# Fitting a minibinder to an Ogr/Delta-type zinc finger protein

A surface that mixes hydrophobic side chains, charged groups and exposed backbone poses a chemical problem: a binder has to cover the greasy parts without leaving polar groups cut off from both water and a partner. The target here, a zinc finger Ogr/Delta-type domain-containing protein from unclassified Armatimonadota, presented such a surface. All structures were predicted, and the binding outcomes came from scoring their interfaces, not from measurement.

Target sequence, possibly one domain of the protein: MPSLPDEEIMKLRPMCNCCKKRLTRIILPHTPWNESGQYLFHCLISGRVTPIRDIEYVIRTGKQEPEVEEAVET

Starting minibinder, 94 residues: HPLAILHITVIMKPTEAAYRAARDAAKRKYRVLAVFPFGPDEYTIVIDVDGEKMQIDLERSESSPDRVEIFFYGADSPSLYRVADEIRRAIEAQ

Predicted starting complex, target first:
């Protein structure tokens, strides 16, 4: 799945599906506290953390996230 | 180490001024790896704290316009709280 360049990813402000707000923050990959190898997006309202792969569908298509059940975090 | 998120609020600072104070304080003690000025009220700073990355996000509060919200993302360790305290103090000293 082709990804945006890191510079472009860091400029994104995706909306949170639950809150419909653009307060989602980008959390860096490949750190001891983020071992997923993916950018994570943290919703400042709901506290949900979502991997970028779940958001790239929205970015590419302009549609809501695919119908996928979100995991319970923390 | 799991992800930890620490959130603080600073009153009555222009967001750019808080960002510059935070960036300058971080540079005095840590290596600044990257900065992202996403907008006049949205900044991200990434630092290296003793070999571990930490991300610091600053934004103007929508609900309380005289406040700047600051988020620290990093390993769940004492360094997260130490850095947050250092940054808060540096901003408040402005």
């Amino acid at each position: 799945m082709p990804s945006l360049p890191d510079e472009e990813i860091m400029k994104l402000r995706p909306m949170c599906n639950c809150c419909k707000k653009r307060l989602t923050r980008i959390i860096l990959p490949h750190t001891p506290w983020n071992e997923s190898g993916q950018y994570l997006f943290h919703c400042l309202i709901s506290g949900r953390v979502t991997p970028i792969r779940d958001i790239e569908y929205v970015i590419r298509t302009g549609k809501q996230e695919p119908e996928v059940e979100e995991a319970v975090e923390t | 180490h799991p992800l930890a998120i620490l959130h603080i609020t600073v009153i009555m600072k222009p967001t750019e001024a808080a960002y510059r104070a935070a960036r300058d304080a971080a540079k005095r003690k840590y290596r600044v790896l990257a900065v992202f000025p996403f907008g006049p009220d949205e900044y991200t700073i990434v630092i290296d704290v003793d070999g571990e990355k930490m991300q610091i996000d600053l934004e103007r509060s929508e609900s309380s316009p005289d406040r700047v919200e600051i988020f620290f993302y990093g390993a769940d360790s004492p360094s997260l709280y130490r850095v947050a305290d250092e940054i808060r103090r540096a901003i408040e000293a402005q």

On the target, the site included helical residues D6, E7, M10 and K11, strand residues R25, I26, I27 and H42, and loop residues such as R13, L28, T31, W33 and L44. The binder faced it with five strands. Each step below made one or more substitutions in the working design, meaning the best binder up to that point, and was judged against it.

## Step 1: Y73N

Binder Y73, on strand 5, lay against target I27, W33 and H42 and hydrogen-bonded to that histidine. With asparagine in its place, predicted affinity decreased. No reliable pose emerged, but a short amide probably could not fill the space of the ring. Tyrosine stayed.

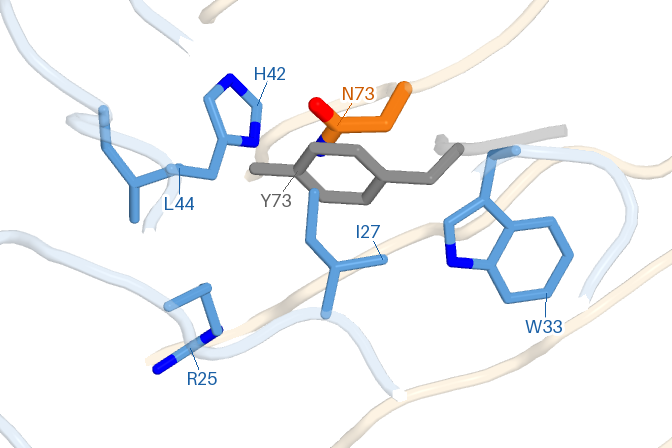
Y73N, with the old side chain in gray, the new one in orange, and target R25, I27, W33, H42 and L44 in blue. In every panel, a dashed line is a polar contact in that particular model; the text follows the consensus of the predictions, so the two can differ.

## Step 2: F38L+K53R+F71Y

Three binder residues changed together. F38 on strand 2 had touched target M10 and K11, K53 on strand 4 had met target T31 and made a backbone hydrogen bond to W33, and F71 on strand 5 had rested on target L44.

The predicted effect was positive, and this became the working design. L38 kept both helix contacts and added target E7, R53 still met target T31 but lacked the backbone bond in this model, and Y71 remained on target L44. These conservative substitutions may have refined the fit, though none could be credited alone.

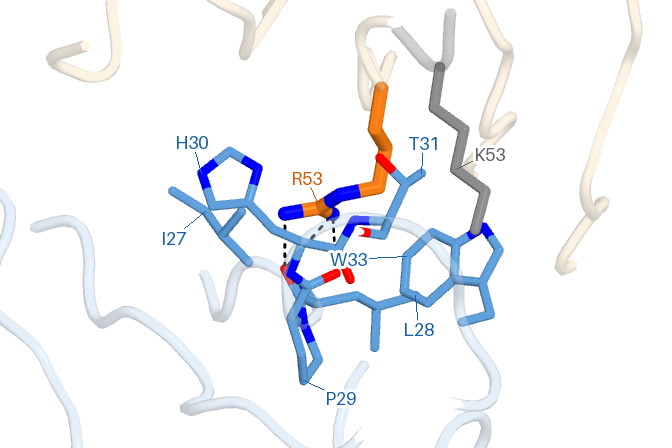
K53R beside target I27, L28, P29, H30, T31 and W33.

## Step 3: Y73E

Glutamate replaced binder Y73, which now contacted target I27 and H42 and still hydrogen-bonded to the latter. The modelled interaction got far weaker, and the variant was dropped. Its placement was uncertain, but burying a charge beside an isoleucine would likely be costly.

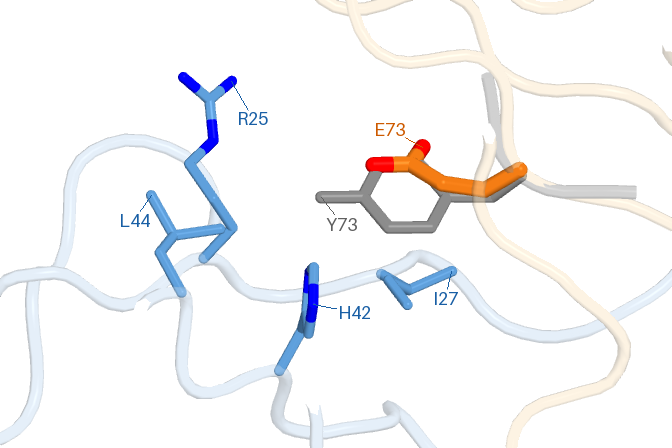
Y73E laid onto the earlier design's pose, with target R25, I27, H42 and L44.

## Step 4: R53L+D57E+Y73I

This step altered binder R53, which touched target T31; D57 on strand 4, which formed a salt bridge with target R25; and Y73, the partner of target I27 and H42. The combination was far inferior by the score and was set aside. It gave no dependable pose. Losing the tyrosine was a plausible cause, but the other substitutions could have contributed.

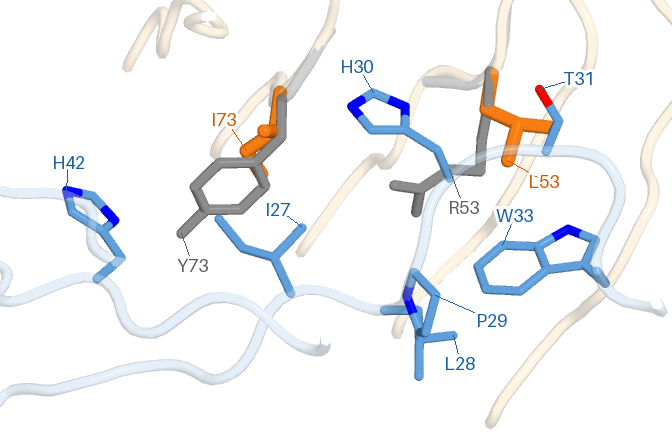
Y73I and R53L laid onto the earlier design's pose, near target I27, T31, W33 and H42.

## Step 5: E59H

Binder E59, on strand 4, formed a salt bridge with target R25 and was changed to histidine. Predicted affinity increased greatly, and H59 was carried forward.

The histidine both hydrogen-bonded to target R25 and lay against it. Elsewhere, binder E62 gained contact with target L23, while binder L38 lost target E7 and binder D57 lost its salt bridge to target R25. A polar ring may have suited this arginine better than a carboxylate, which is expensive to strip of water.

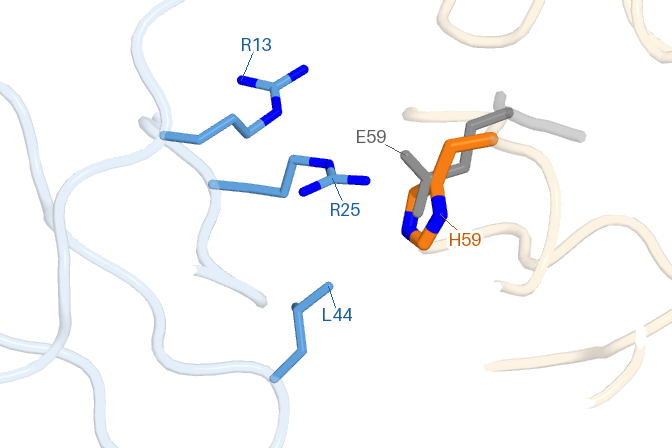
E59H with target R13, R25 and L44.

## Step 6: Q55I

Isoleucine replaced binder Q55, a strand 4 residue that hydrogen-bonded to the backbone of target I26 and L28 and touched I27. The substitution was predicted to destabilize the complex severely and was not kept. No trustworthy pose remained. An isoleucine side chain cannot form hydrogen bonds, so it probably left those backbone groups unsatisfied.

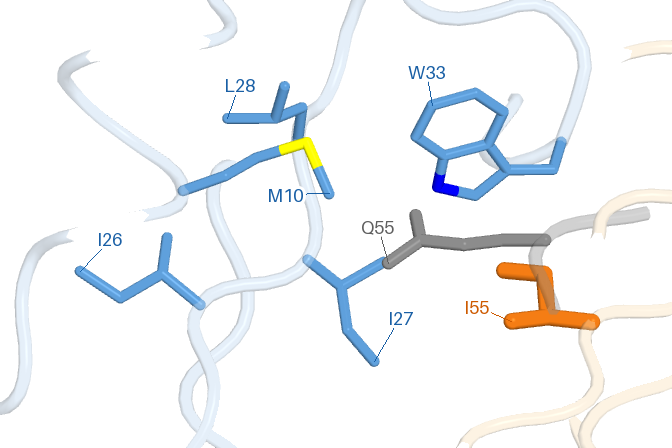
Q55I among target M10, I26, I27, L28 and W33.

## Step 7: H59E+Y71D+A75P

Before these substitutions, binder H59 engaged target R25, Y71 covered target H42 and L44, and A75 on strand 5 only grazed target W33. The predicted effect was strongly negative, so the working design stood.

E59 and D71 both formed salt bridges with target R25, but the ring contacts were gone, and P75 made no lasting contact. Binder L38 regained target E7 and binder D57 met target R25, while binder E62 lost target L23. Charge pairing apparently could not replace ring packing, although proline may also have disturbed the strand.

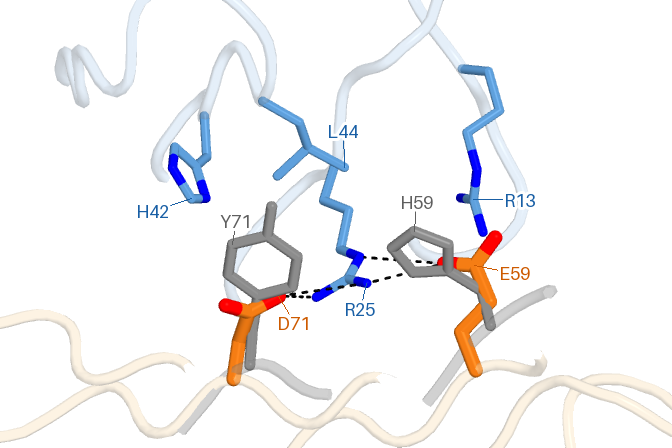
H59E and Y71D with target R13, R25, H42 and L44.

## Step 8: L3F+R53Y+Q55E

Binder L3, on strand 1, had contacted target W33 and V49. R53 had touched target T31 and showed the backbone bond to W33 again, while Q55 had held the target backbone at I26 and L28. Replacing all three made the modelled interaction much weaker, and the variant was discarded. Without a credible pose, crowding by the new rings could not be separated from the loss of glutamine's hydrogen-bond donor.

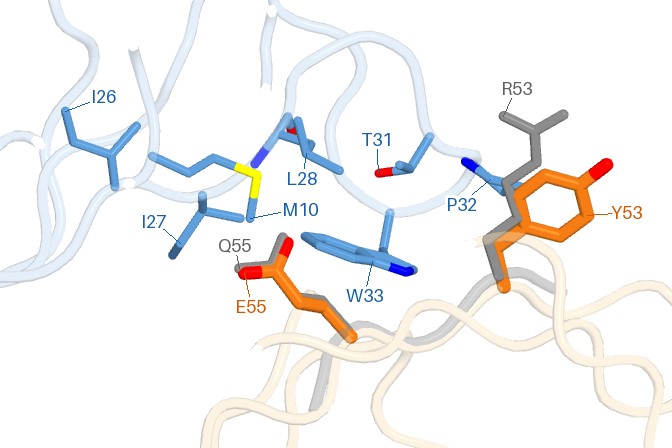
R53Y and Q55E laid onto the earlier design's pose, near target I26, L28, T31 and W33.

## Step 9: L33R

Binder L33, on strand 2, had no persistent contact with the target and was exchanged for arginine. The variant was superior by the score and became the working design. R33 made no consistent contact either, so the interface contacts did not explain the gain.

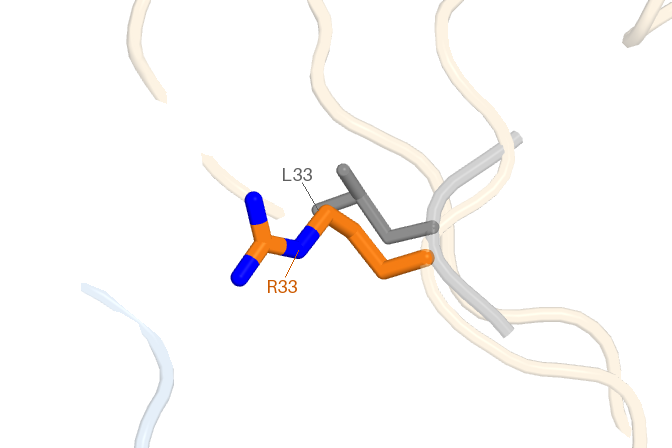
L33R, with no target residue near enough to be drawn.

## Step 10: M54I

Isoleucine took the place of binder M54 on strand 4, which had no regular partner on the target. Predicted affinity was essentially unchanged, and methionine was retained. I54 also lacked a partner. Side chains alternate sides along a strand, so this one, between binder R53 and Q55, probably pointed away.

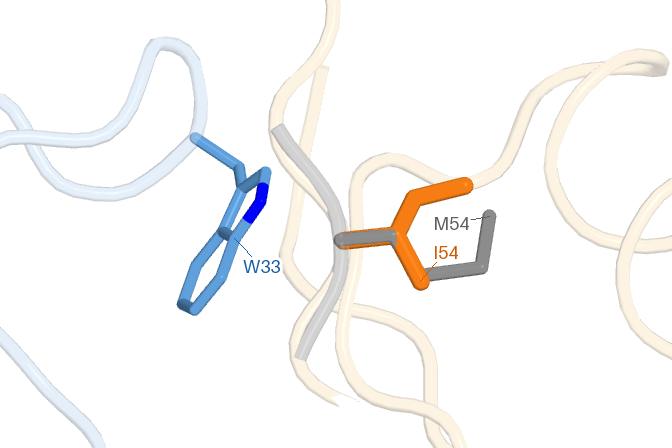
M54I with target W33.

## Step 11: Y73F

This substitution removed only the hydroxyl from binder Y73, which touched target I27, W33 and H42 and hydrogen-bonded to H42. Predicted affinity decreased sharply, and tyrosine was kept.

F73 still met target I27 and H42, but lost the hydrogen bond and the W33 contact. Binder I5 also lost target H42, R53 lost target T31, and Q55 lost its bond to target I26. The hydroxyl therefore seemed to help align the wider interface.

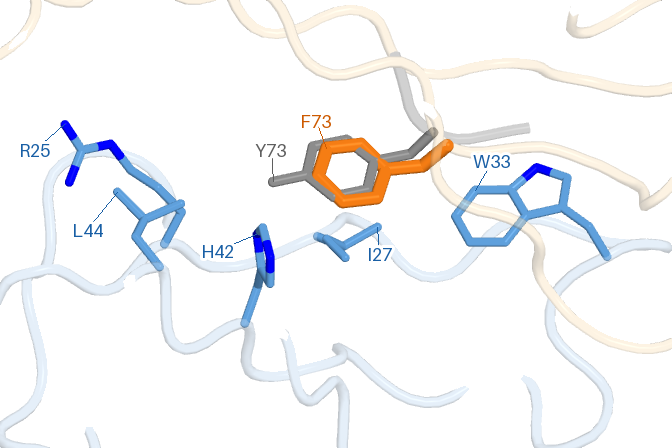
Y73F among target R25, I27, W33, H42 and L44.

## Step 12: F36L

Binder F36, on strand 2, spanned target D6, E7 and L28. Leucine there was predicted to destabilize the complex and was not adopted. L36 touched target E7 and M10 instead, suggesting that the larger ring was needed to bridge the helix and the loop.

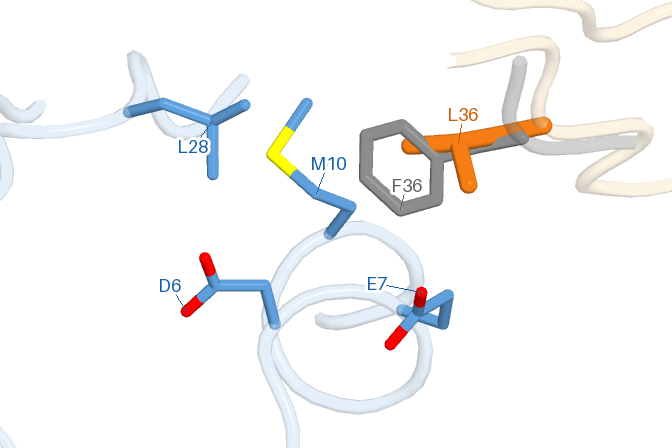
F36L with target D6, E7, M10 and L28.

## Step 13: L38K

Lysine replaced binder L38, which sat against target M10 and K11. The modelled interaction got weaker, so leucine remained. K38 preserved both contacts but brought a positive charge close to target R13, making repulsion the likely cost.

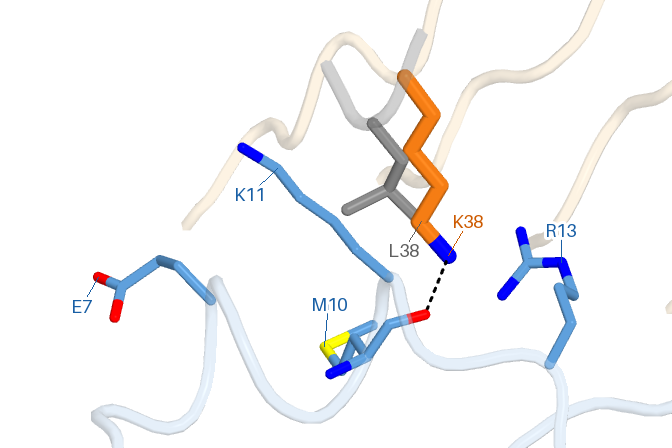
L38K beside target E7, M10, K11 and R13.

## Step 14: A75S

Binder A75, in marginal contact with target W33, became serine. The predicted effect was about neutral, and the working design kept alanine. S75 brushed the tryptophan just as lightly, so its hydroxyl apparently added little.

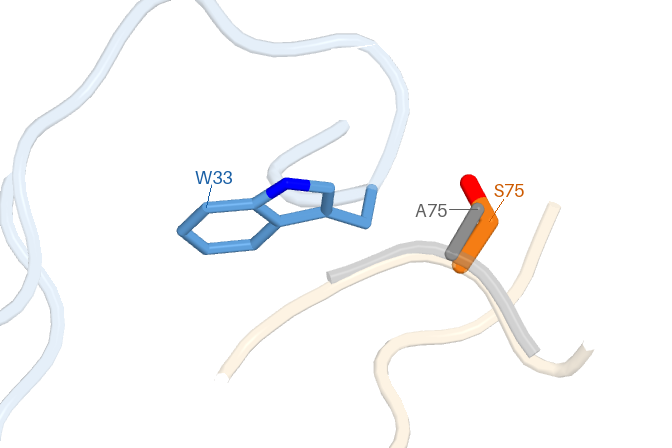
A75S next to target W33.

## Step 15: E42R

Arginine reversed the charge of binder E42, which formed a salt bridge from strand 3 to target R13. The variant was inferior by the score and was dropped.

R42 hydrogen-bonded to the backbone of target M10 and K11 and leaned on R13, while binder E62 picked up a salt bridge to that arginine. However, the new positive charge lay near target R13 and R25, and repulsion probably outweighed the added contacts.

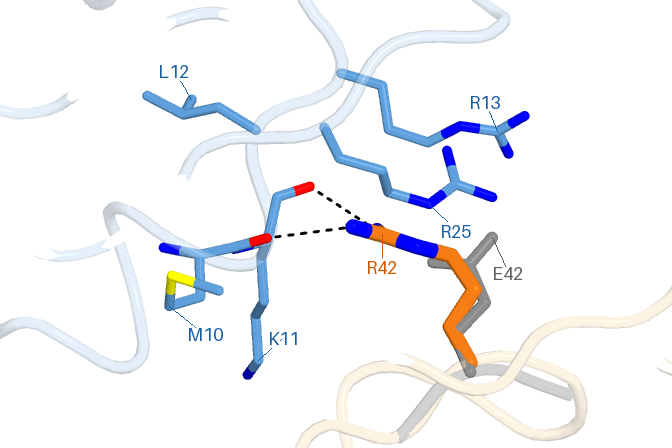
E42R among target M10, K11, L12, R13 and R25.

## Step 16: L38V

Binder L38, the neighbour of target M10 and K11, was shortened to valine. Predicted affinity decreased, leaving the working design as it was. V38 reached only target M10, and binder F36 lost target D6 and L28. The shorter side chain seemed to loosen the packing around it.

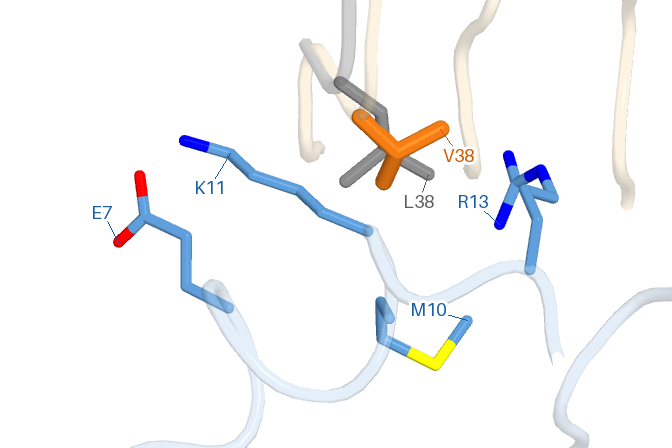
L38V with target E7, M10, K11 and R13.

## Step 17: H59E

Binder H59, which lay against target R25 and hydrogen-bonded to it, was returned to glutamate on its own. The modelled interaction became far weaker, and histidine stayed. E59 both touched target R25 and formed a salt bridge with it. Mere contact thus did not account for the preference, which may have reflected histidine's shape or its lower cost of burial.

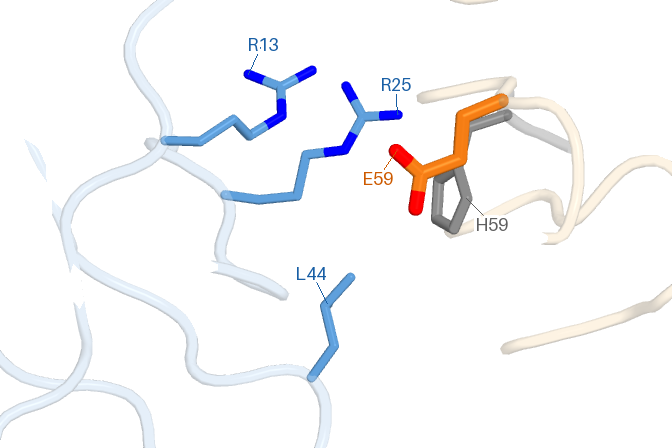
H59E beside target R13, R25 and L44.

## Step 18: L38I

Isoleucine, an isomer of leucine, replaced binder L38 against target M10 and K11. The predicted effect was negative, and the substitution was not kept. Like valine, I38 retained only target M10, suggesting that branching close to the backbone fitted poorly even at equal size.

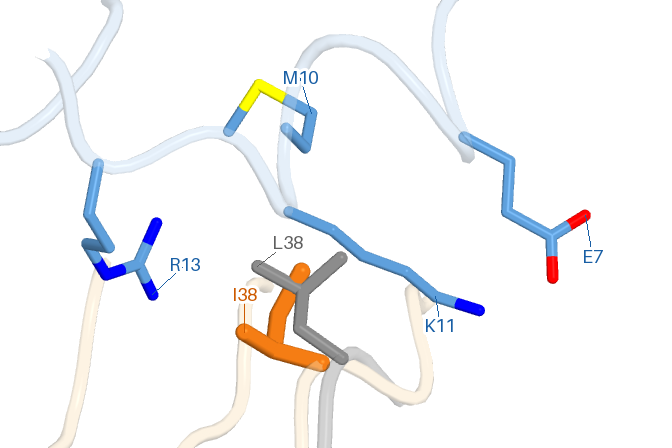
L38I near target E7, M10, K11 and R13.

## The resulting design: L33R+F38L+K53R+E59H+F71Y

The best design overall came from step 9 and carried the substitutions of steps 2 and 5 as well. It was far superior to the start by the score, and its interface was predicted with confidence.

Final sequence: HPLAILHITVIMKPTEAAYRAARDAAKRKYRVRAVFPLGPDEYTIVIDVDGERMQIDLHRSESSPDRVEIYFYGADSPSLYRVADEIRRAIEAQ

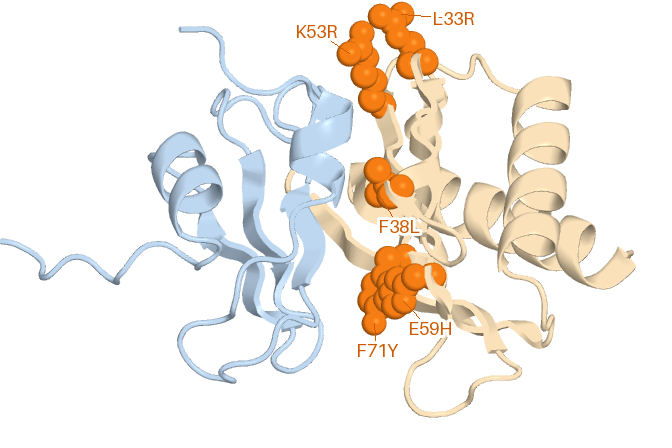
The whole final complex, with the target in pale blue, the binder in pale orange and the side chains that differ from the start as orange spheres.

## What this target wants from a binder

The predictions favored neutral polar side chains that combined packing with hydrogen bonding: binder Y73 at target H42 and I27, Q55 along the target backbone at I26 and L28, and H59 at target R25. Even phenylalanine at binder position 73, or a salt-bridging glutamate at 59, carried a large predicted penalty.

Against the target helix, the models preferred an aromatic ring at binder position 36 and leucine at 38, with an acidic residue at 42 facing target R13. The final model also placed binder L3 on target W33 and V49, I5 on target H42, T44 on target M10, Y71 on target H42 and L44, and R53 along the target loop from H30 to W33, though none of these positions was tested alone. Arginine at binder position 33 was favored for no evident structural reason, while conservative substitutions at 54 and 75 made little difference.

The predictions argued against positive charge near target R13, shorter or beta-branched side chains at binder position 38, a purely hydrophobic residue facing the target's exposed backbone, and giving up ring contacts for salt bridges to target R25.